Editing a nanobody against TusB, one variant at a time

The target is the sulfur transfer complex subunit TusB from Pasteurellaceae, and the binder is a nanobody.

Target sequence: MLYTFSQAVYDKNELNRYFQYMNEDDAVVLWQDGVLLAIKETDLLAESKAPIYVLDTDVQARGLVDLINDNWLISSDDLTELTNEVTPQFAL

Starting nanobody: QVQLQESGGGLVQAGGSLRLSCAASEHTFSLYNMGWFRQAPGKEREFVAAIIPFSGRTYYADSVKGRFTISRDNAKRTQYLQMSSLKPEDTAVYYCAAVRRNDGGRRESDFDYWGQGTQVTVSS

This is the structural model for those sequences.
């Protein structure tokens, strides 16, 4: 399952449950305002079983490039490929 | 489970070149962080190179920078290690490694899946 997070704020208990439910075959995308989770939820993301991806253009637009793990950054073309390979999508 | 198989090892003279390959059995190969490690006799297994998915950003141990090039071909589900300007100190068993997590670790414990290794011997 592809978990796509578009918001800067989520209910903490719900957020924790999503990450507990995930496994290594899932993936996480942070995009739009959701890129702020990479700053606000560092401990949760560090413990994630699923790989974390962050859309590079949304990071750059918010001036966050120096604050986010470079290994997580993807382009828009990469995001399209990811949505084709990891299904279904759960948009949040 | 991904299965990894190295090939291309052998004997080569110092200053020579060799290309290692690692084939993967997994449809989602394009999502894996891929790496190479090596172990010389009597030494700990050490990081050599890694390539991340999508951006294809590469990382190298200082001892191999400028001489070794890691690459991947997602259509063939294969990664490569092009080794040039080989030295006797490069003699080791070379291991292919893979992991889905993308947290940037380069230690042996950061990789979940391993090949059986291929011997590289560089004669002086």
């Amino acid at each position: 399952m592809l978990y796509t997070f578009s918001q800067a704020v989520y209910d903490k208990n719900e957020l924790n449950r999503y990450f507990q439910y995930m496994n290594e075959d899932d993936a996480v995308v942070l995009w739009q305002d959701g890129v702020l989770l990479a700053i606000k939820e560092t401990d949760l993301l560090a413990e994630s079983k699923a790989p974390i991806y962050v859309l590079d253009t949304d990071v750059q637009a918010r001036g966050l490039v120096d604050l986010i793990n470079d290994n997580w950054l993807i382009s828009s073309d990469d995001l399209t490929e990811l949505t084709n390979e990891v299904t279904p999508q759960f948009a949040l | 489970q991904v299965q990894l198989q190295e090939s291309g090892g052998g004997l080569v003279q110092a200053g020579g070149s060799l290309r290692l390959s690692c084939a993967a059995s997994e449809h989602t190969f394009s999502l894996y962080n891929m790496g190479w490690f090596r172990q010389a006799p009597g030494k700990e297994r050490e990081f050599v190179a890694a390539i991340i998915p999508f951006s294809g950003r590469t990382y190298y141990a200082d001892s191999v920078k400028g001489r070794f090039t890691i690459s991947r071909d997602n259509a063939k589900r294969t990664q490569y290690l092009q080794m040039s300007s080989l030295k006797p100190e490069d003699t080791a068993v070379y291991y292919c490694a893979a992991v889905r997590r993308n947290d940037g670790g380069r230690r042996e414990s950061d990789f979940d899946y391993w090949g059986q290794g291929t011997q590289v011997t560089v004669s002086s």

Everything below is computed: a structure prediction model supplies the poses, and its interface score, not a laboratory assay, decides whether a mutation counts as helping or hurting. Residues are numbered sequentially along each chain, not by an antibody numbering scheme.

The first variant carries one mutation in CDR2, Ser55 to Asn. In the starting design, the baseline for now, Ser55 makes only slight contact with the target's Asp78. The mutation is expected to make little difference, so the baseline stays as it was. Asn55 does gain something to do, as its side chain hydrogen-bonds to the backbone of the target's Leu73. Meanwhile the binder's Asn102, in CDR3, no longer rests against the target's Trp72. One plausible reading is that the new polar contact and the lost one roughly cancel.

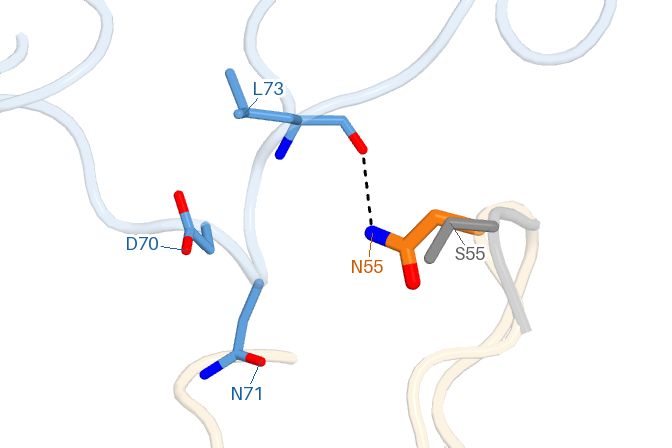
Ser55 to Asn, with the old side chain in gray, the new one in orange and the target's Asp70, Asn71 and Leu73 in blue. Here and below, any dashes link polar atoms that lie close in one sampled model; the text follows the consensus of the predictions, so the two can differ.

The next variant changes Ser55 again, this time to Val, together with its neighbor Phe54 to Glu. Phe54 is a large aromatic residue in CDR2 that lies against the target's Tyr53, Ile74, Asp78, Glu81 and Leu82. Together the two mutations are expected to hurt badly, and the baseline is kept. The model no longer settles on a reliable placement for the binder, so there are no new contacts to read. The likely reason is charge and polarity: Glu54 would put a negative side chain where a greasy one sat, close to the target's own acidic Asp78 and Glu81. The part played by Val55 can't be separated out.

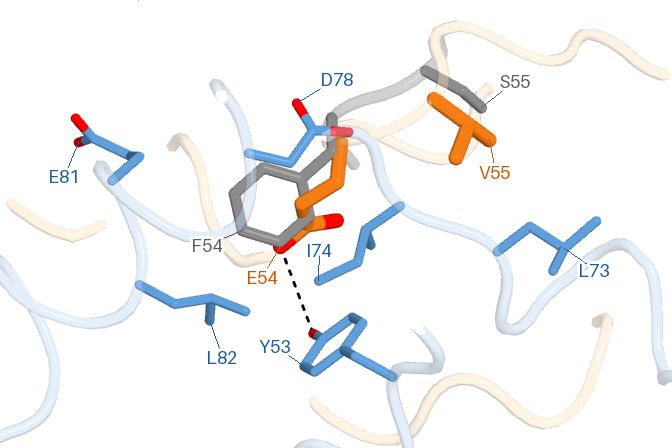
Phe54 to Glu and Ser55 to Val, shown with the target's Tyr53, Leu73, Ile74, Asp78, Glu81 and Leu82.

Attention moves to CDR1, where Leu31 lightly touches the target's Tyr53, Leu82, Glu85 and Val86. This variant combines Leu31 to Phe with Tyr59 to Met in CDR2, where Tyr59 hydrogen-bonds to the target's Asn71. No real change is expected from the pair, and the baseline holds. Phe31 settles more firmly against Leu82, Glu85 and Val86, while Met59 has no lasting contact with the target. A larger aromatic surface may be making up for the lost hydrogen bond, but the two effects were not tested apart.

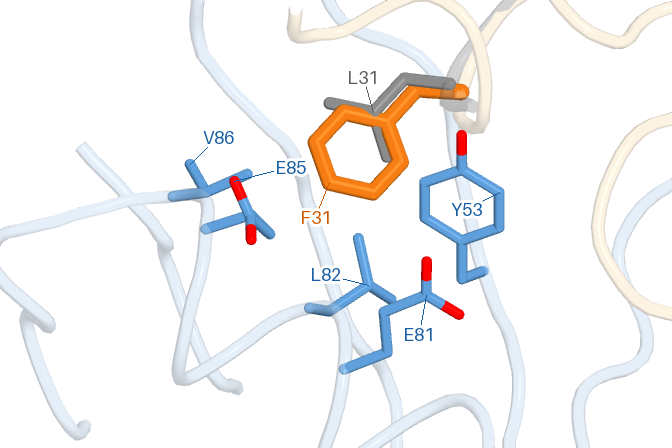
Leu31 to Phe, beside the target's Tyr53, Glu81, Leu82, Glu85 and Val86.

Leu31 to Phe returns in the next variant, now with two CDR3 mutations, Asp103 to Glu and Gly104 to Pro. Asp103 lightly touches the target's Asn69, Asn71 and Trp72, and Gly104 brushes Asn71. This combination is expected to hurt, so it is not carried forward. That is not obvious from the contacts, because Phe31 covers Glu81, Leu82, Glu85 and Val86, and Glu103 hydrogen-bonds to Asn69, Asn71 and Trp72. On the other side of the ledger, Phe54 loses its contact with Glu81 and Asn102 loses Trp72. Proline is much stiffer than glycine, so a strained loop is one possible cause, though the variant does not isolate it.

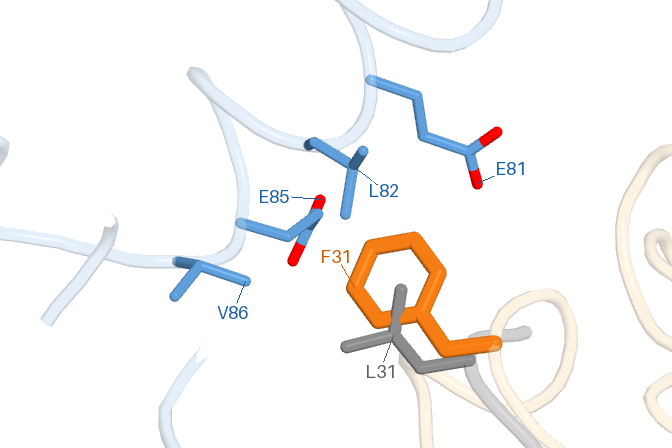
Leu31 to Phe, beside the target's Glu81, Leu82, Glu85 and Val86.

Arg100, also in CDR3, faces an acidic stretch of the target. Its side chain hydrogen-bonds to the backbone of Glu24 and Asp25 and lies against Asp25. The mutation here is Arg100 to Asn, alone. It is expected to hurt, and the baseline remains. Asn100 keeps a hydrogen bond to the backbone of Glu24 but not the one to Asp25. Nearby, the binder's Tyr113 also loses its hydrogen bond to Glu24. Asn is shorter than Arg and carries no positive charge, which probably suits this acidic patch less well.

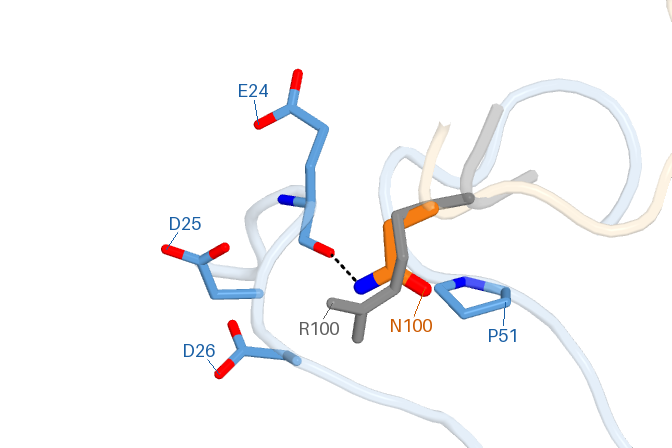
Arg100 to Asn, with the target's Glu24, Asp25, Asp26 and Pro51.

Ser55 to Asn comes back in the following variant, paired with Phe54 to Leu. As before, Phe54 covers the target's Tyr53, Ile74, Asp78, Glu81 and Leu82, and Ser55 does little. The pair is expected to help, and this variant becomes the new baseline. Leu54 covers the same target residues as Phe54 did, while the side chain of Asn55 now hydrogen-bonds to the backbone of Asp70, Asn71 and Leu73. In CDR1, Ser30 also picks up a hydrogen bond to Glu81. Leu is smaller than Phe but still greasy, which may let the loop settle closer. Since Asn55 alone changed little, Leu54 or the combination seems to matter, but Leu54 was never tried alone.

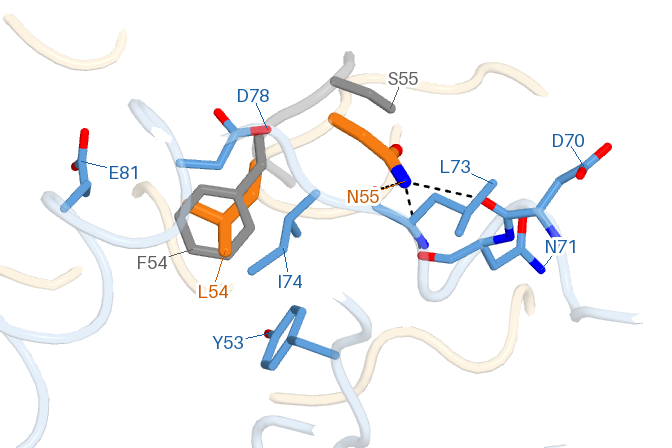
Phe54 to Leu and Ser55 to Asn, with the target's Tyr53, Asp70, Asn71, Leu73, Ile74, Asp78 and Glu81.

From this baseline, three mutations arrive together: Arg57 to Tyr and Tyr59 to Ala in CDR2, and Asn102 to Arg in CDR3. Arg57 forms a salt bridge with the target's Asp70, and Tyr59 hydrogen-bonds to Asn71 and lies against it. The side chain of Asn102 hydrogen-bonds to the backbone of Ile52 and rests on the target's Tyr53. The set is expected to hurt severely, so none of it is kept. The predicted placement becomes unreliable, leaving no contacts to compare. The variant gives up a positive charge opposite Asp70 and an aromatic ring beside Asn71, and either loss could contribute, as could the bulk and charge of Arg102.

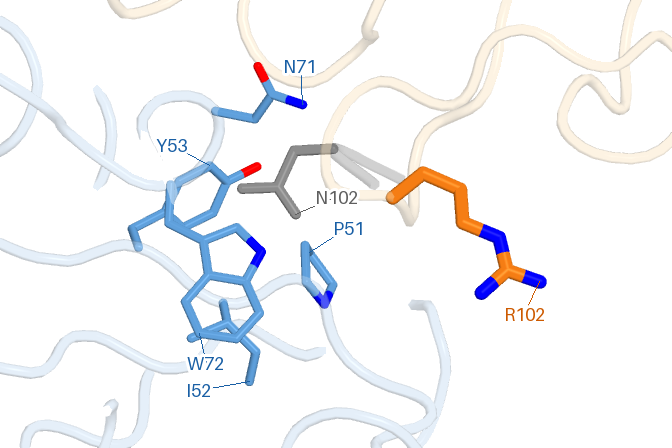
Asn102 to Arg, with the target's Pro51, Ile52, Tyr53, Asn71 and Trp72.

Arg106 is in CDR3 but makes no lasting contact with the target. The mutation is Arg106 to Glu, a reversal of charge. It is expected to help, and Glu106 joins the baseline. Yet Glu106 does not make a steady contact with the target either, and no other contact changes with it. The contacts therefore do not explain the gain.

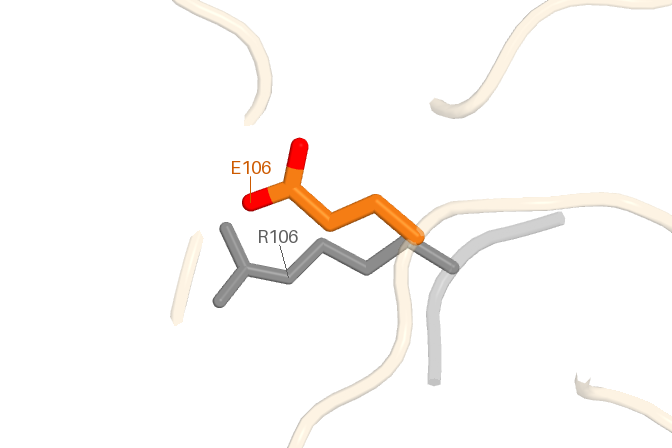
Arg106 to Glu, at a position with no target residue close enough to be drawn.

Two positions earlier in the same loop, Gly104 only grazes the target's Asn71. The mutation is Gly104 to Arg. This one is expected to hurt, and the baseline keeps its glycine. Arg104 also does no more than graze Asn71, but next to it the backbone of Asp103 loses a hydrogen bond to that same target residue. A long, charged side chain in place of none at all may be nudging the loop out of position.

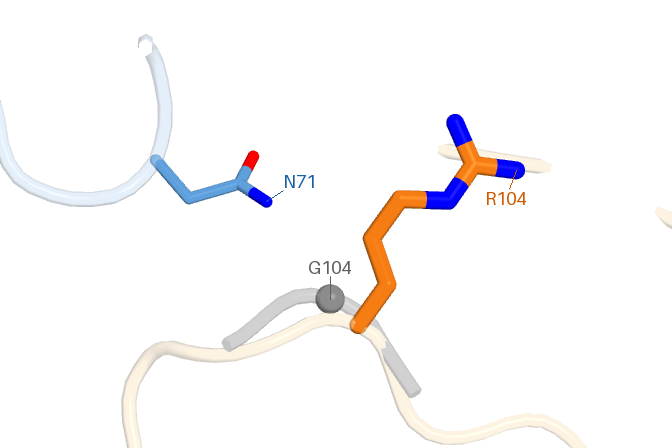
Gly104 to Arg, beside the target's Asn71.

The next variant spreads across all three loops: Ser30 to Pro in CDR1, Asn55 to Val in CDR2 and Arg100 to His in CDR3. Ser30 hydrogen-bonds to the target's Glu81, and Asn55 to the backbone of Asp70, Asn71 and Leu73. Arg100 hydrogen-bonds to the backbone of Glu24, Asp25 and Asp26. The three together are expected to hurt a great deal, and the baseline is unchanged. No dependable placement comes out of the prediction. Neither Pro30 nor Val55 has a side chain that can hydrogen-bond, so lost polar contacts are a likely part of the problem, though the share of each mutation is unknown.

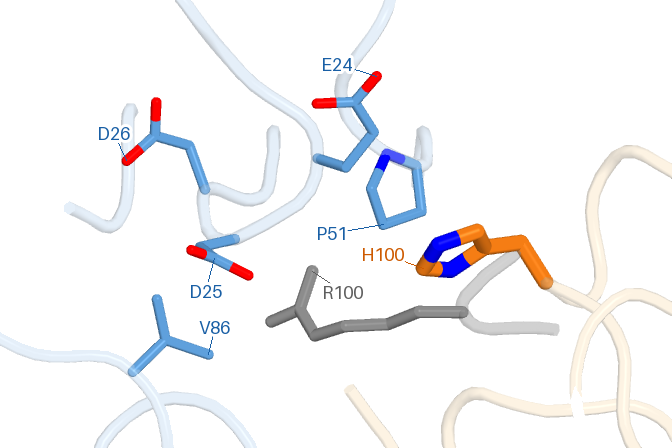
Arg100 to His, with the target's Glu24, Asp25, Asp26, Pro51 and Val86.

Val99, at the start of CDR3, has no lasting contact with the target. The mutation is Val99 to Ser. Even so, the change is expected to hurt, and Val99 stays in the baseline. Ser99 does not reach the target either, but Arg101 close by loses the hydrogen bond from its side chain to the backbone of Lys49. Ser is smaller and more polar than Val, so it may support the loop less well from within.

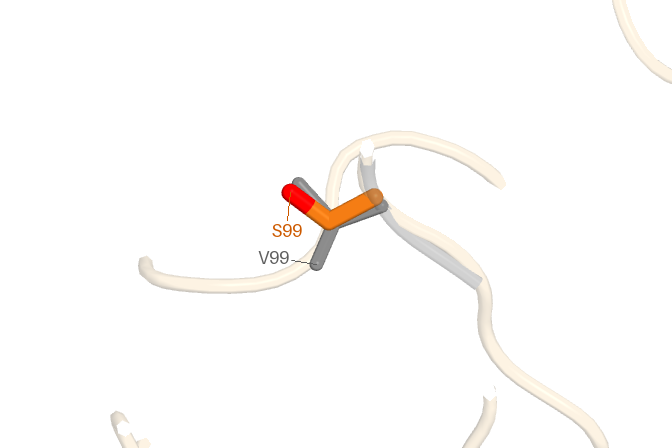
Val99 to Ser, at a position with no target residue close enough to be drawn.

Arg100 to His now appears alone, which tests it free of the other mutations. The baseline's Arg100 still hydrogen-bonds to the backbone of Glu24, Asp25 and Asp26 and lies against Asp25. By itself the mutation is expected to hurt badly, so the baseline keeps Arg100. His100 holds a hydrogen bond to the backbone of Glu24 and touches Glu24 and Asp25, but the bonds to the backbone of Asp25 and Asp26 are gone. As with Asn, a shorter side chain with less positive charge is the probable weakness beside these acidic residues.

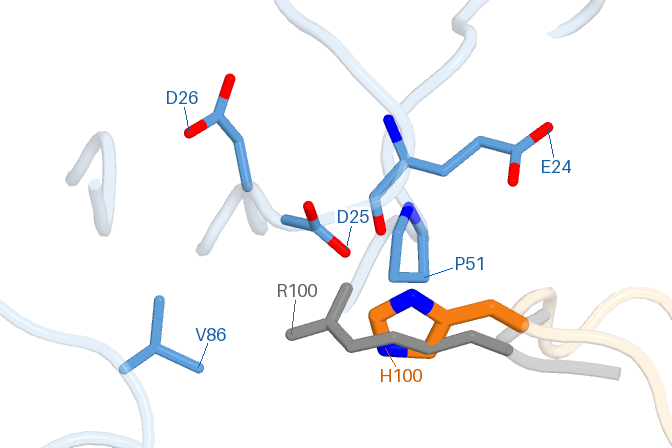
Arg100 to His alone, with the target's Glu24, Asp25, Asp26, Pro51 and Val86.

Back in CDR1, Leu31 now sits against the target's Leu82 and Glu85. The mutation is Leu31 to His. A large loss is expected, and Leu31 remains. His31 gains a hydrogen bond to Glu85 and still touches it, but no longer covers Leu82. Leu54 also loses its contact with Glu81. The extra polar contact apparently doesn't pay for the greasy one, which suggests that this spot favors a hydrophobic side chain.

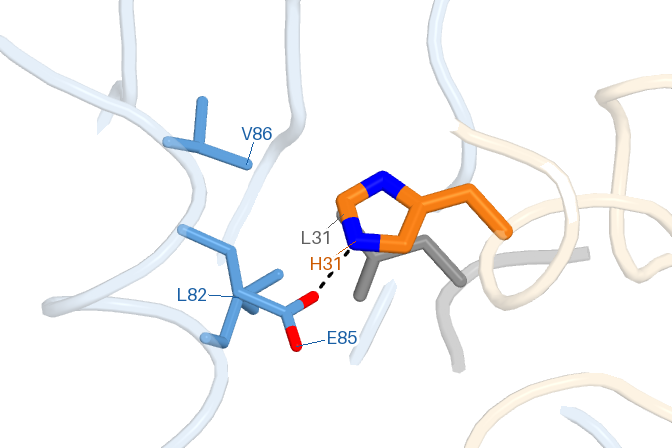
Leu31 to His, with the target's Leu82, Glu85 and Val86.

Asn55, now part of the baseline, is changed to Asp, a side chain of nearly the same size but with a negative charge. Asn55 hydrogen-bonds to the backbone of the target's Asp70, Asn71 and Leu73. The mutation is expected to do serious harm, and Asn55 is retained. Asp55 has none of those hydrogen bonds and instead sits near the target's Asp78, where like charges repel. Leu54 loses its contact with Leu82 as well. With size almost unchanged, the added charge is the likeliest culprit.

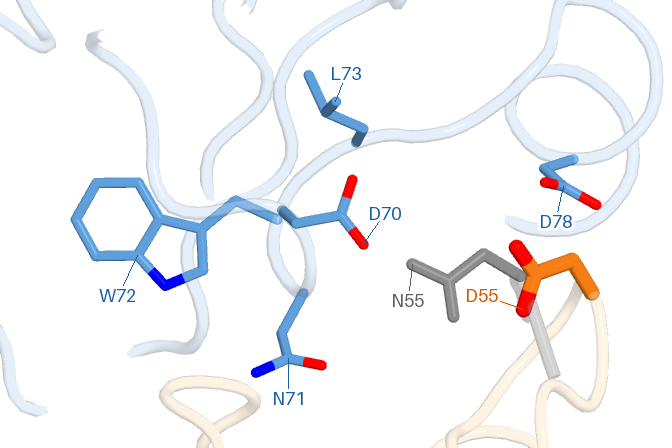
Asn55 to Asp, with the target's Asp70, Asn71, Trp72, Leu73 and Asp78.

Three mutations come next: Pro53 to Ala in CDR2, and Gly105 to Val and Phe111 to Tyr in CDR3. Pro53 lightly touches the target's Tyr53, while Gly105 and Phe111 have no steady contact with the target. The trio is expected to help, and the variant becomes the baseline. Ala53 and Tyr111 make no lasting contact, and Val105 only skims Asn71. Other residues shift: Arg100 now lies against Glu24 and Pro51, and Asn102 against Pro51, while Arg101 loses its hydrogen bond to the backbone of Lys49. The contacts give no clear reason for the gain, and it can't be assigned to any one of the three.

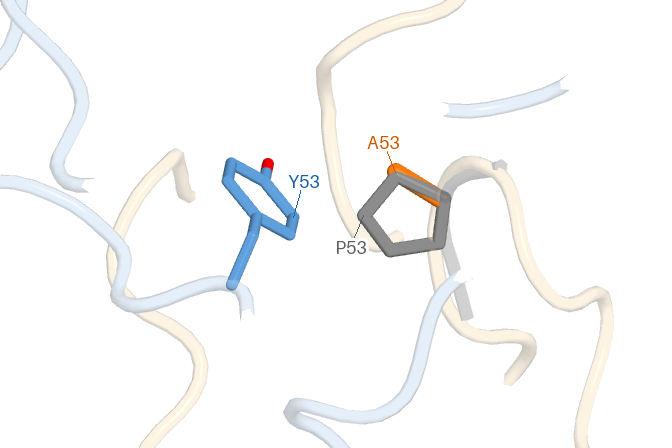
Pro53 to Ala, beside the target's Tyr53.

Asn55 is mutated once more, to Lys, along with Tyr59 to Asp in CDR2 and Tyr113 to Arg in CDR3. Asn55 and Tyr59 have their familiar contacts, and Tyr113 hydrogen-bonds to the target's Glu24 and lies against it. The set is expected to hurt heavily, and the baseline stands. Lys55 keeps hydrogen bonds to the backbone of Asp70 and Leu73 but not Asn71, and Arg113 forms a salt bridge with Glu24. Asp59, however, has no steady contact, and Leu54 comes away from Ile74 and Leu82. The loss of Tyr59's aromatic surface may contribute, and the new salt bridge evidently isn't enough to compensate.

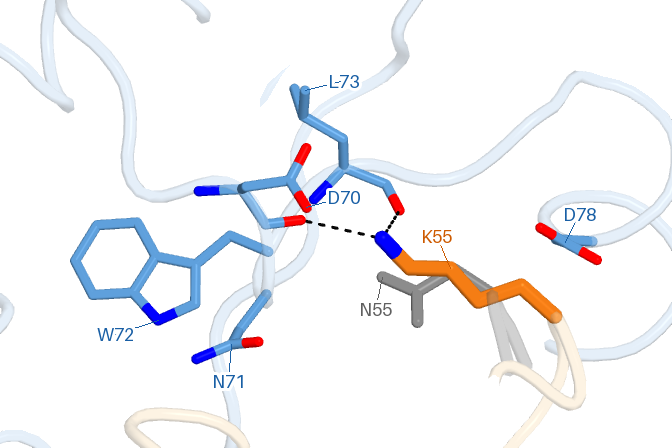
Asn55 to Lys, with the target's Asp70, Asn71, Trp72, Leu73 and Asp78.

In the current baseline, Asn102 is a busy CDR3 residue. It rests on the target's Pro51 and Trp72, its side chain hydrogen-bonds to Trp72 and to the backbone of Ile52, and its own backbone bonds to Asn71 and Trp72. The mutation is Asn102 to Asp. It is expected to hurt greatly, so Asn102 stays. Asp102 turns its contacts to Asn71 and gives up those with Pro51, Ile52 and Trp72. Since the two side chains are almost the same size, the new negative charge is the likely cause.

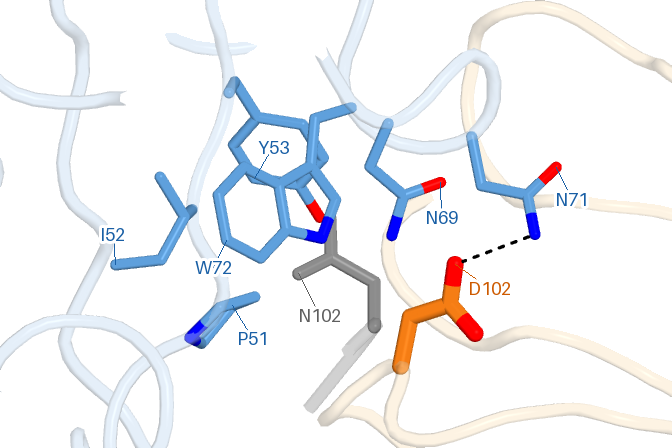
Asn102 to Asp, with the target's Pro51, Ile52, Tyr53, Asn69, Asn71 and Trp72.

Asn102 to Asp is then combined with Tyr32 to Phe in CDR1, where Tyr32 barely meets the target's Glu24. The pair is expected to hurt just as seriously, and neither mutation is adopted. Phe32 has no steady contact, and Asp102 again favors Asn71, though its backbone keeps a hydrogen bond to Trp72. Asp102 is damaging enough alone to account for the result, so Phe32 can't be judged beyond saying that it doesn't rescue the variant.

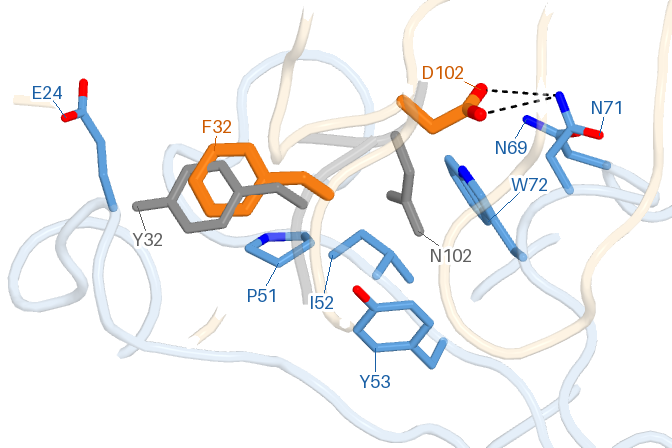
Tyr32 to Phe and Asn102 to Asp, with the target's Glu24, Pro51, Ile52, Tyr53, Asn69, Asn71 and Trp72.

The last variant takes Asn102 to Leu, Asp103 to Thr and Tyr113 to Asn, all in CDR3. Asn102 and Tyr113 have the contacts already described, and the backbone of Asp103 hydrogen-bonds to the target's Asn69. The three are expected to hurt very much, and the baseline is final. Leu102 touches only Asn71, while Thr103 and Asn113 have no lasting contact. Leu is similar in size to Asn but can't hydrogen-bond through its side chain, which probably matters here, though the other two mutations may add to the loss.

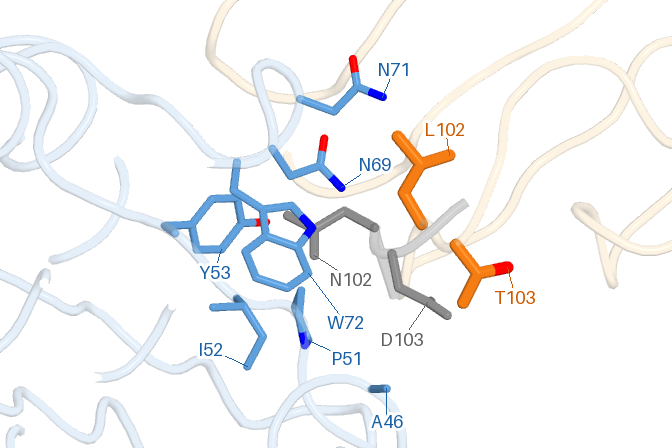
Asn102 to Leu and Asp103 to Thr, with the target's Ala46, Pro51, Ile52, Tyr53, Asn69, Asn71 and Trp72.

The overall best is therefore the variant that brought in Ala53, Val105 and Tyr111, on top of Leu54, Asn55 and Glu106. It is predicted to be far better than the starting design.

Final nanobody: QVQLQESGGGLVQAGGSLRLSCAASEHTFSLYNMGWFRQAPGKEREFVAAIIALNGRTYYADSVKGRFTISRDNAKRTQYLQMSSLKPEDTAVYYCAAVRRNDGVERESDYDYWGQGTQVTVSS

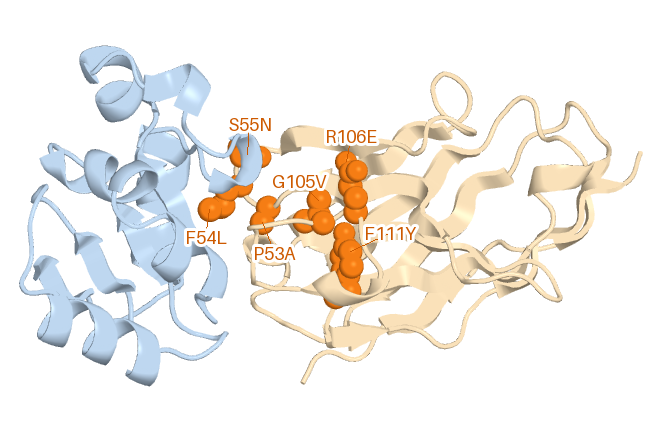
The whole final complex, with the target in pale blue, the binder in pale orange and the side chains that differ from the start as orange spheres.

What does this target want from a binder? The predictions favor a greasy side chain at position 54, set among the target's Tyr53, Ile74 and Leu82. Leu there belongs to the best design, while Glu came with a collapse in the prediction. Position 31 also favors a hydrophobic residue beside Leu82: His hurts, and Phe shows no clear advantage over Leu.

At position 55, a neutral, polar Asn suits the exposed backbone of Asp70, Asn71 and Leu73. Asp is clearly unfavorable there, and Val and Lys appeared only in failing combinations. Position 100 calls for a long, positively charged Arg facing Glu24, Asp25 and Asp26, since both Asn and His lose ground alone. Position 102 favors Asn, whose neutral polar side chain serves Ile52 and Trp72. Asp hurts there by itself, and Arg and Leu fared badly in company.

Support for Arg57 near Asp70, and for Tyr113 near Glu24, is less direct, because each was changed only alongside other residues. Tyr59 beside Asn71 is similar: replacing it with Met, together with Phe31, cost nothing overall, while Ala and Asp appeared in variants that did badly. Residues that don't touch the target still count, as Val99 and Glu106 show, so a lack of contact is not a license to change a position freely. Above all, the predictions advise against adding negative charge near the target's acidic residues, and against trading a well-placed neutral side chain for a charged one just to gain a new contact.